# Shaping a minibinder against a MerR family regulator

The starting design is a 93-residue minibinder that lays three helices against a MerR family DNA-binding transcriptional regulator from Nocardiopsaceae, possibly a single domain of it.

Target sequence: MERLLTPREASRVLGVDPKTLIRWEGEGRLMSLRTLGGHRRYPRTLVEQLAVPVPPLEEVVSTLRQVHDRALEIGAREEAATIARLMAVLDAEG

Starting design: SKEAKKALKELIDSLIEYNKKHGFDVEPPKDWTRSDQKAFLIDFLDRFFDKLREYAKENGFEDAFFSESEFRYIKVILLRVLDELLDRYKRDQ

Co-folded model of the target and the binder:
């Protein structure tokens, strides 16, 4: 499991060249970490967030409801409550 | 919206409490930056959904309903939506 991406890997996911990654970092849209050798690494989740278009809110809530119901079924009660709060935030979005 | 702002505050408070109960007690910054908020959400969502996925596997549920790619997709979408909501509420202050 790779939690951190090289510049080449991040460029591939986002469809941009590495120079664009550096520009986006300067704009605050992306952050990087450094190896002991000074090489940039990018958190996978942050890179993937930039690559994904924002879906309709209804689809997000519907997906969360399925996860919530499944969490209750498997006995993950605190996690289900957390998902319910996430849904409440999205439902309050006007 | 006023309701959404209240719900978001309650969500953040509950996430902090969840972290404390599960062995991570971090004093919240007095004045959260945008970067602090993103880091908190990334860390929480990664741990939260991975824990849920592992719990399901340990209890004999099929991985296909809680596939790694499905949870990754859900995590990314949630980060995107919550990040937008947080950004909007900061500006509306």
């Amino acid at each position: 499991m790779e939690r951190l991406l090289t510049p080449r890997e991040a460029s591939r996911v986002l469809g941009v060249d590495p120079k664009t990654l550096i520009r986006w970092e300067g704009e605050g849209r992306l952050m990087s970490l450094r190896t002991l050798g000074g090489h940039r690494r990018y958190p996978r989740t942050l890179v993937e967030q930039l690559a994904v278009p924002v879906p309709p809110l209804e689809e997000v809530v519907s997906t969360l409801r399925q996860v919530h119901d499944r969490a209750l079924e498997i006995g993950a009660r605190e996690e289900a409550a957390t998902i319910a709060r996430l849904m409440a935030v999205l439902d309050a979005e006007g | 919206s006023k309701e959404a702002k209240k719900a978001l505050k309650e969500l953040i408070d509950s996430l902090i409490e969840y972290n404390k109960k599960h062995g991570f007690d971090v004093e919240p910054p007095k004045d959260w930056t945008r970067s602090d908020q993103k880091a908190f959400l990334i860390d929480f969502l990664d741990r939260f959904f991975d824990k849920l996925r592992e719990y399901a596997k340990e209890n004999g549920f099929e991985d296909a309903f809680f596939s790694e790619s499905e949870f990754r997709y859900i995590k990314v979408i949630l980060l995107r939506v919550l990040d937008e909501l947080l950004d909007r509420y900061k500006r509306d202050q």

Binder helix 1 follows the target helix running from E78 to A92. Helix 2 reaches from target T45 and L46 across to target I74 and E79, while helix 3 covers target Q49, V60 and their neighbors.

Every structure and binding outcome here is a computer prediction, not a measurement. Each mutant is made from the best design so far and compared with it, and replacements carry forward only where stated.

## The edges of helix 3

Problem: Binder E68 only grazes target M1. What does E68Q do?

Solution: The mutant ties in silico. Q68 makes no lasting contact, so this charge probably matters little.

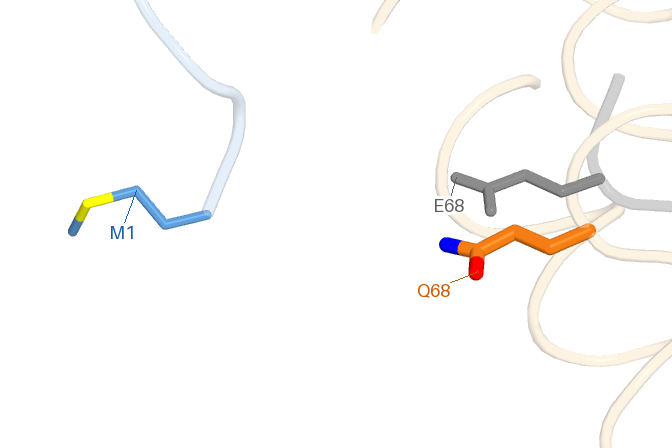
E68Q near target M1, with the old side chain gray, the new one orange and the target residue blue. In every panel, a dashed line is a polar contact in that particular model; the discussion ignores those that don't recur across predictions.

Problem: Binder E84 brushes target V54. How does the shorter acid of E84D fare?

Solution: Predicted binding stays about level. D84 has no steady partner, suggesting a peripheral position, although a few contacts shift elsewhere.

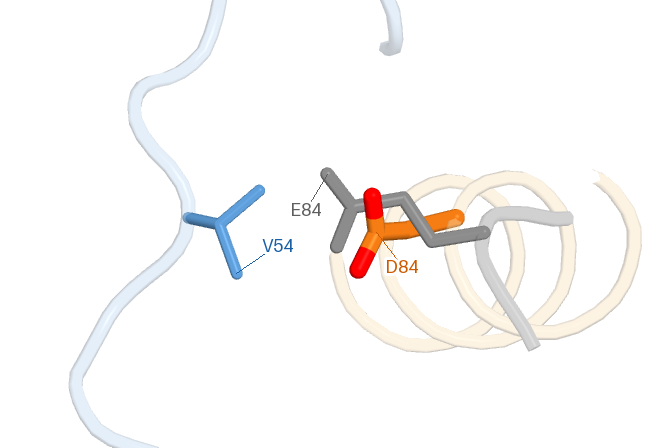
E84D near target V54.

Problem: Binder S35, in helix 2, has no steady contact, while R88 forms a salt bridge with target E93. What follows from S35N/R88K?

Solution: The pair outperforms the starting design in silico and is carried forward. N35 rests against target M31, and K88 preserves the salt bridge. The added contact may help, but neither replacement is tested alone.

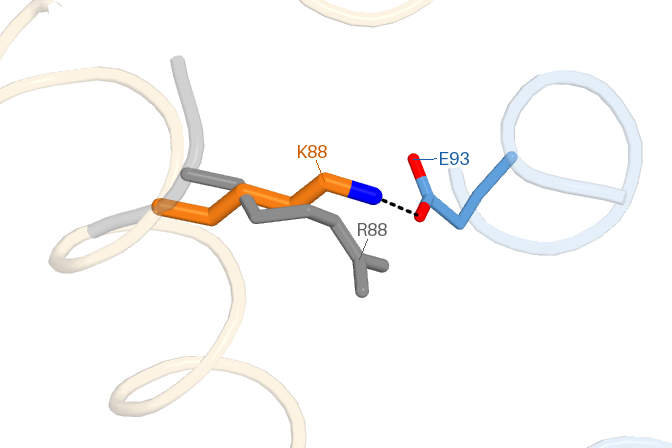
R88K beside target E93.

## Side chains across the binding face

Problem: Binder L11 nestles against target R85, L86 and V89. What happens with L11H?

Solution: It underperforms in silico. H11 still meets target L86 and V89 but loses R85. A polar ring probably suits this largely hydrophobic patch less well than leucine.

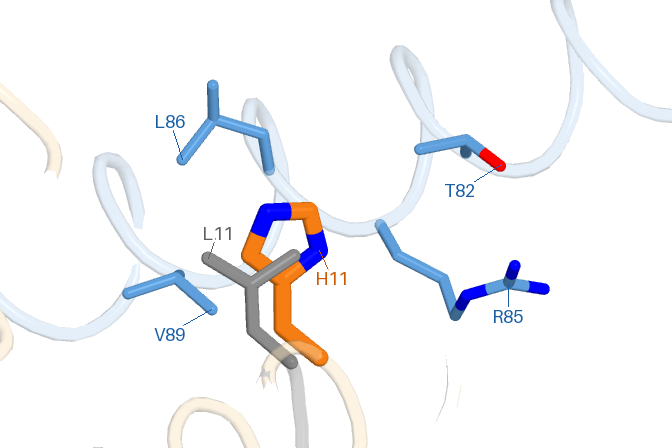
L11H with target T82, R85, L86 and V89.

Problem: Binder Y55 covers target I74, G75 and A76, and binder I77 touches target P55 and V60. How does Y55V/I77F compare?

Solution: This mutant underperforms badly in silico, and its placement on the target is uncertain. Phenylalanine may crowd its site, or valine may suit helix 2 poorly; the effects cannot be separated.

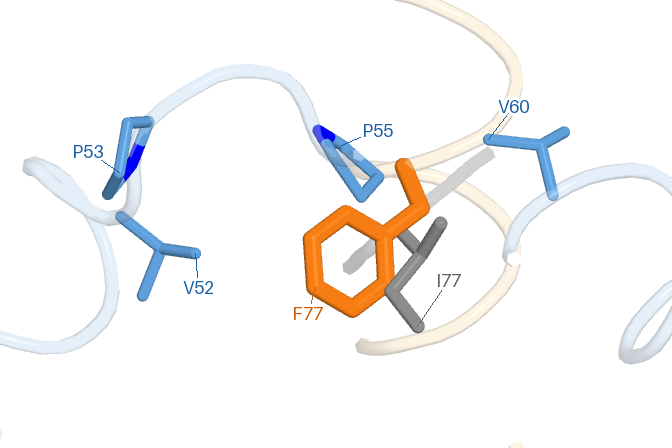
I77F with target V52, P53, P55 and V60.

Problem: Binder Y89 now leans on target E93 and hydrogen-bonds to it. What does Y89K bring?

Solution: In silico it underperforms by a wide margin, with no reliable binding arrangement. Lysine could in principle pair with glutamate, but charge apparently cannot substitute for the tyrosine's ring and hydroxyl.

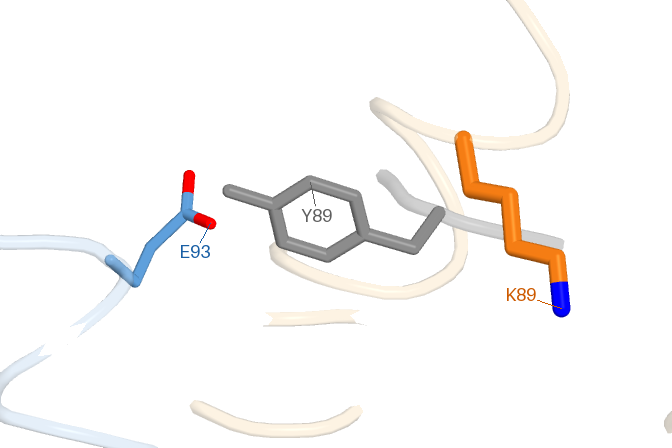
Y89K beside target E93.

Problem: Binder L11 still sits against target R85, L86 and V89. What about L11F?

Solution: The result is a computed draw. F11 keeps all these partners. Set beside histidine, this suggests that hydrophobic character matters more here than exact shape.

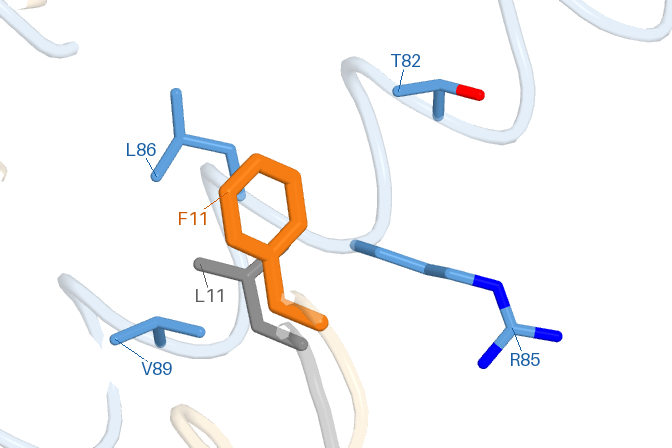
L11F with target T82, R85, L86 and V89.

## The hydrophobic face of helix 3

Problem: Binder L79 lies against target T45, L46 and Q49. How does L79E fare?

Solution: The mutant underperforms in silico and cannot be placed with confidence. A likely cause is the cost of burying a carboxylate where none of these neighbors offers a positive charge.

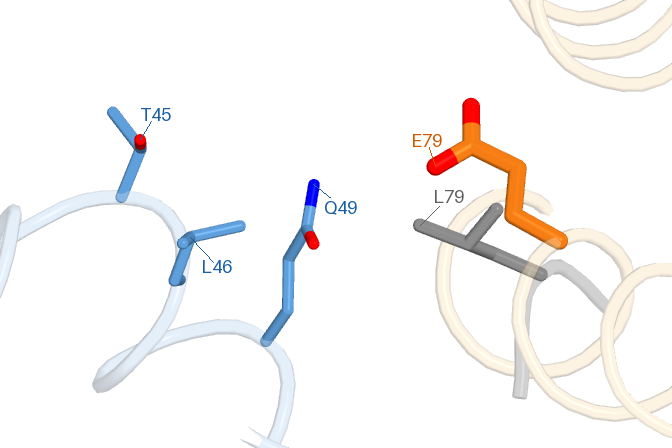
L79E with target T45, L46 and Q49.

Problem: Binder L78 touches target L64. Does moving its branch point with L78I matter?

Solution: The prediction hardly moves. I78 also reaches target L64, so either isomer seems to fit.

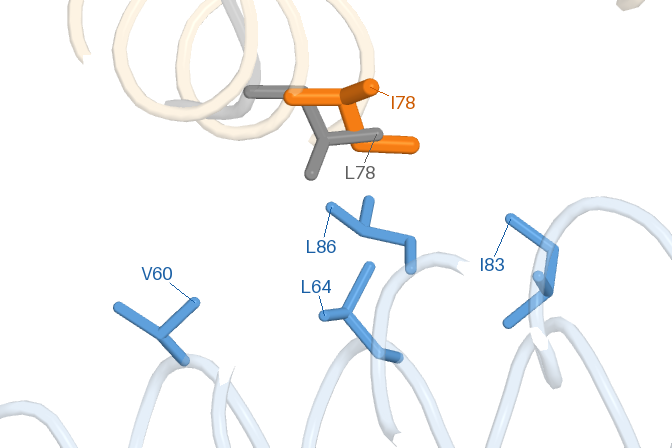
L78I among target V60, L64, I83 and L86.

Problem: Binder V81 makes only glancing contact with target V60 and L90. What does V81L do?

Solution: It outperforms the best design so far in silico and is kept. L81 settles against target L86 and L90, plausibly filling space that valine cannot reach. Binder R80 also gains a hydrogen bond to the backbone of target V52, while contacts with target T63 and L64 lapse.

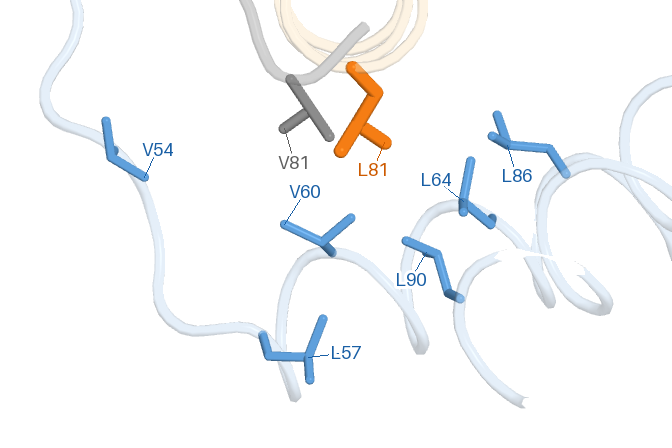
V81L among target V60, L64, L86 and L90.

Problem: Binder L85 rests on target V89. What is the effect of L85H?

Solution: The mutant underperforms sharply in silico. No dependable complex emerges, perhaps because polar histidine is a poor partner for valine's hydrocarbon surface.

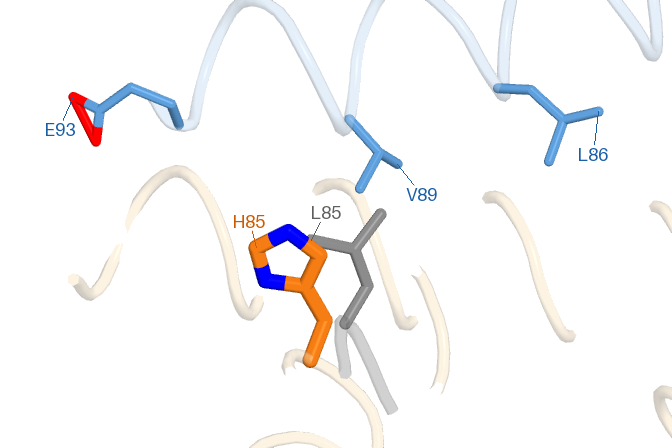
L85H with target L86, V89 and E93.

## Helices 1 and 2

Problem: Binder I42 contacts target E2, P43 and L46. How does I42L compare?

Solution: Leucine outperforms isoleucine in silico and joins the design. L42 keeps target P43 and L46 and trades E2 for T45, while binder D46 also lets go of target E2. Since the two side chains are equal in size, shape or leucine's greater preference for helices may explain the gain.

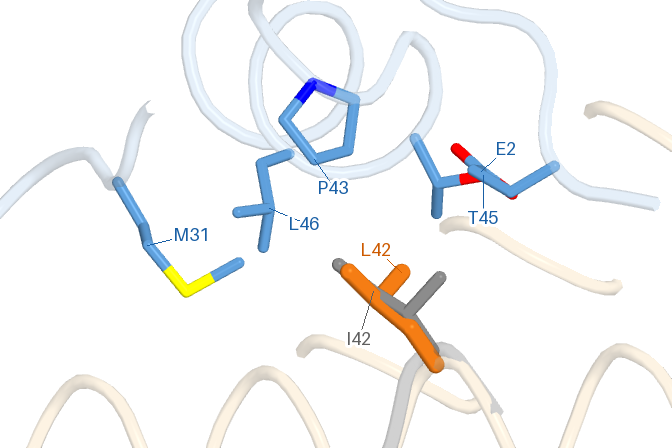
I42L with target E2, M31, P43, T45 and L46.

Problem: Binder A7 touches target V89. What happens with the longer, charged side chain of A7K?

Solution: Modelled binding is essentially unchanged. K7 still touches target V89, probably through its carbon chain, leaving the charge in water.

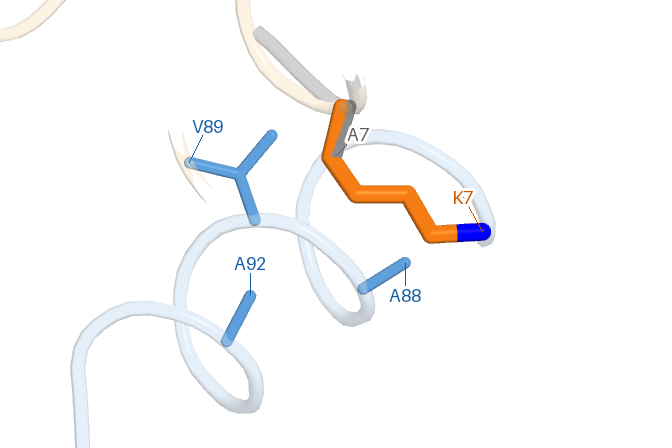
A7K near target A88, V89 and A92.

## Helices 2 and 3 and their connecting loop

Problem: Binder G60 has no steady target partner, and binder I74 meets target V67. What does G60K/I74V do?

Solution: It roughly matches the best design so far in silico. K60 stays free and V74 retains target V67, so a smaller hydrophobic group appears sufficient.

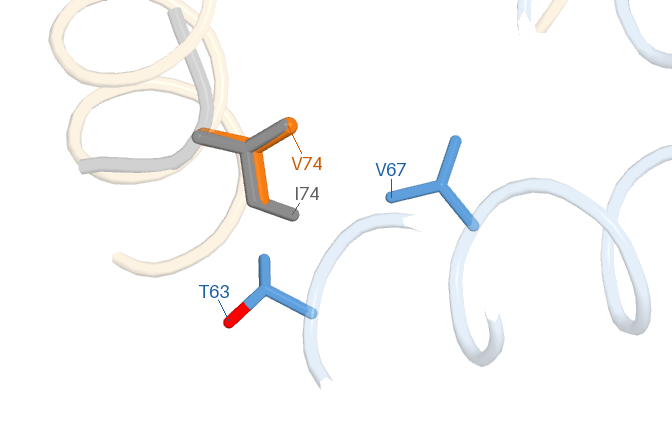
I74V beside target T63 and V67.

Problem: Binder R80 hydrogen-bonds to the backbone of target Q49 and V52 and lies along target V54. How does R80D fare?

Solution: It underperforms heavily in silico. The binder sits differently, and D80 holds no steady contact. Short, negative aspartate cannot donate hydrogen bonds to backbone carbonyls, so an anchor is probably lost.

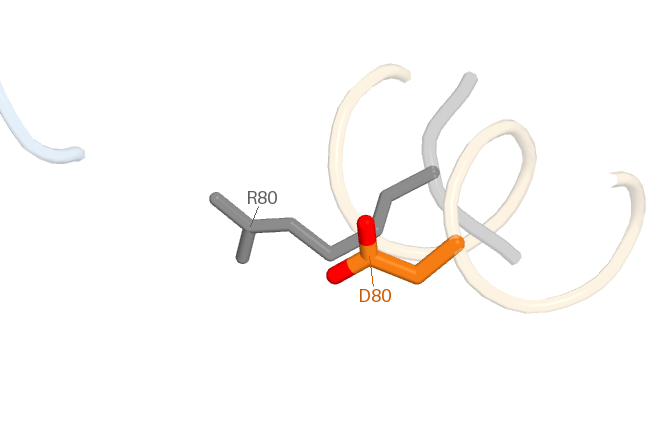
R80D, with the old binder laid onto the new pose.

Problem: Binder Y55 spans target I74, G75 and A76, while binder G60 has no lasting contact. What comes of Y55S/G60K?

Solution: The two designs are about even in silico. S55 keeps only target I74, and K60 again finds no partner. The ring thus seems dispensable, which casts suspicion on I77F in the earlier pair without isolating it.

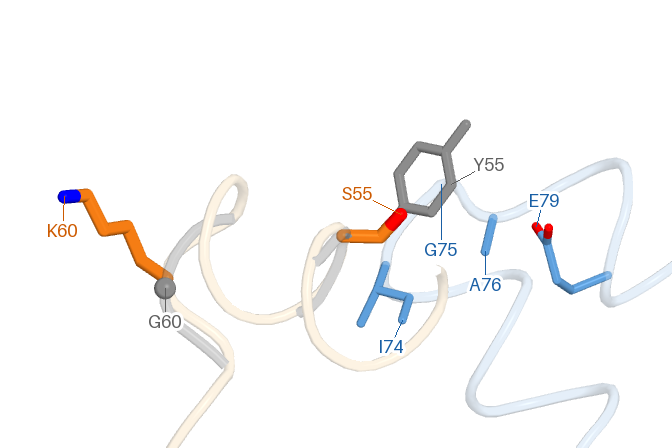
Y55S/G60K with target I74, G75, A76 and E79.

Problem: Binder L52 sits against target A71 and E79. What does L52D do?

Solution: In silico, this mutant greatly underperforms. D52 turns to a salt bridge with target R70, and binder K38 and L42 lose contacts farther along the helix. The ion pair apparently cannot repay the lost packing, and repulsion from target E79 may contribute.

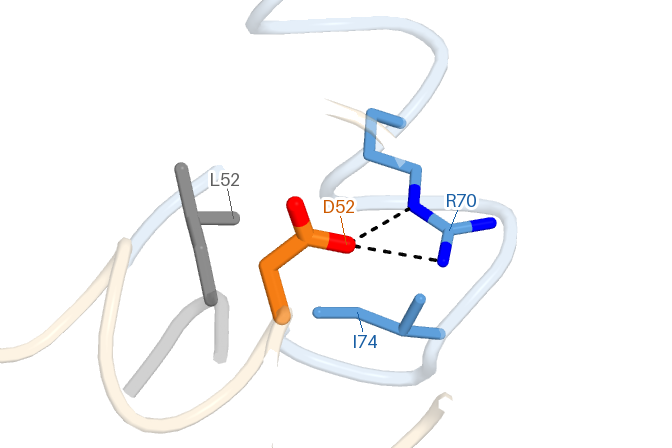
L52D near target R70 and I74, with the old binder laid onto the new pose.

## The whole interface

The best design overall is S35N/I42L/V81L/R88K, which far outperforms the starting design in silico and has a confidently predicted interface.

Final design: SKEAKKALKELIDSLIEYNKKHGFDVEPPKDWTRNDQKAFLLDFLDRFFDKLREYAKENGFEDAFFSESEFRYIKVILLRLLDELLDKYKRDQ

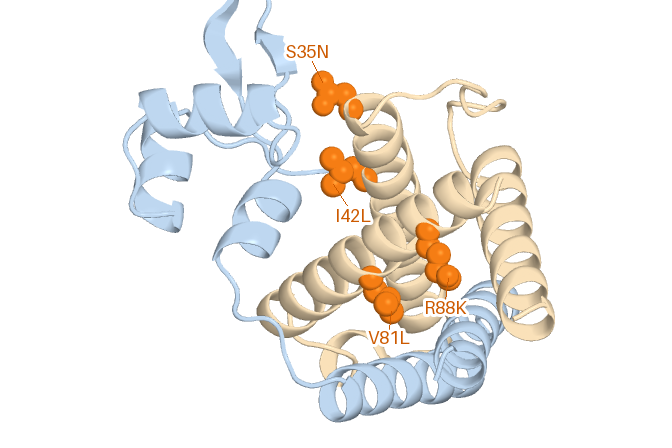
The final complex, with the target pale blue, the binder pale orange and the replaced side chains as orange spheres.

The predictions favor hydrophobic side chains at binder positions 11, 52, 79 and 85. Positions 11 and 85 meet the patch around target V89, position 52 meets target A71, and position 79 meets target L46. Leucine is preferred over isoleucine at binder position 42, beside target P43 and T45, and over valine at 81, where it reaches target L86 and L90.

Among polar contacts, the predictions favor keeping binder R80 for its bonds to the target backbone, with binder N35 and K88 supported only as a pair. They also prefer tyrosine to lysine at binder position 89, although the final contacts do not explain why.

Binder positions 7, 60, 68, 74, 78 and 84 tolerate the replacements tried. The changes to avoid, by these predictions, are polar or charged groups at the core hydrophobic sites, an acid in place of binder R80, and the Y55V/I77F combination.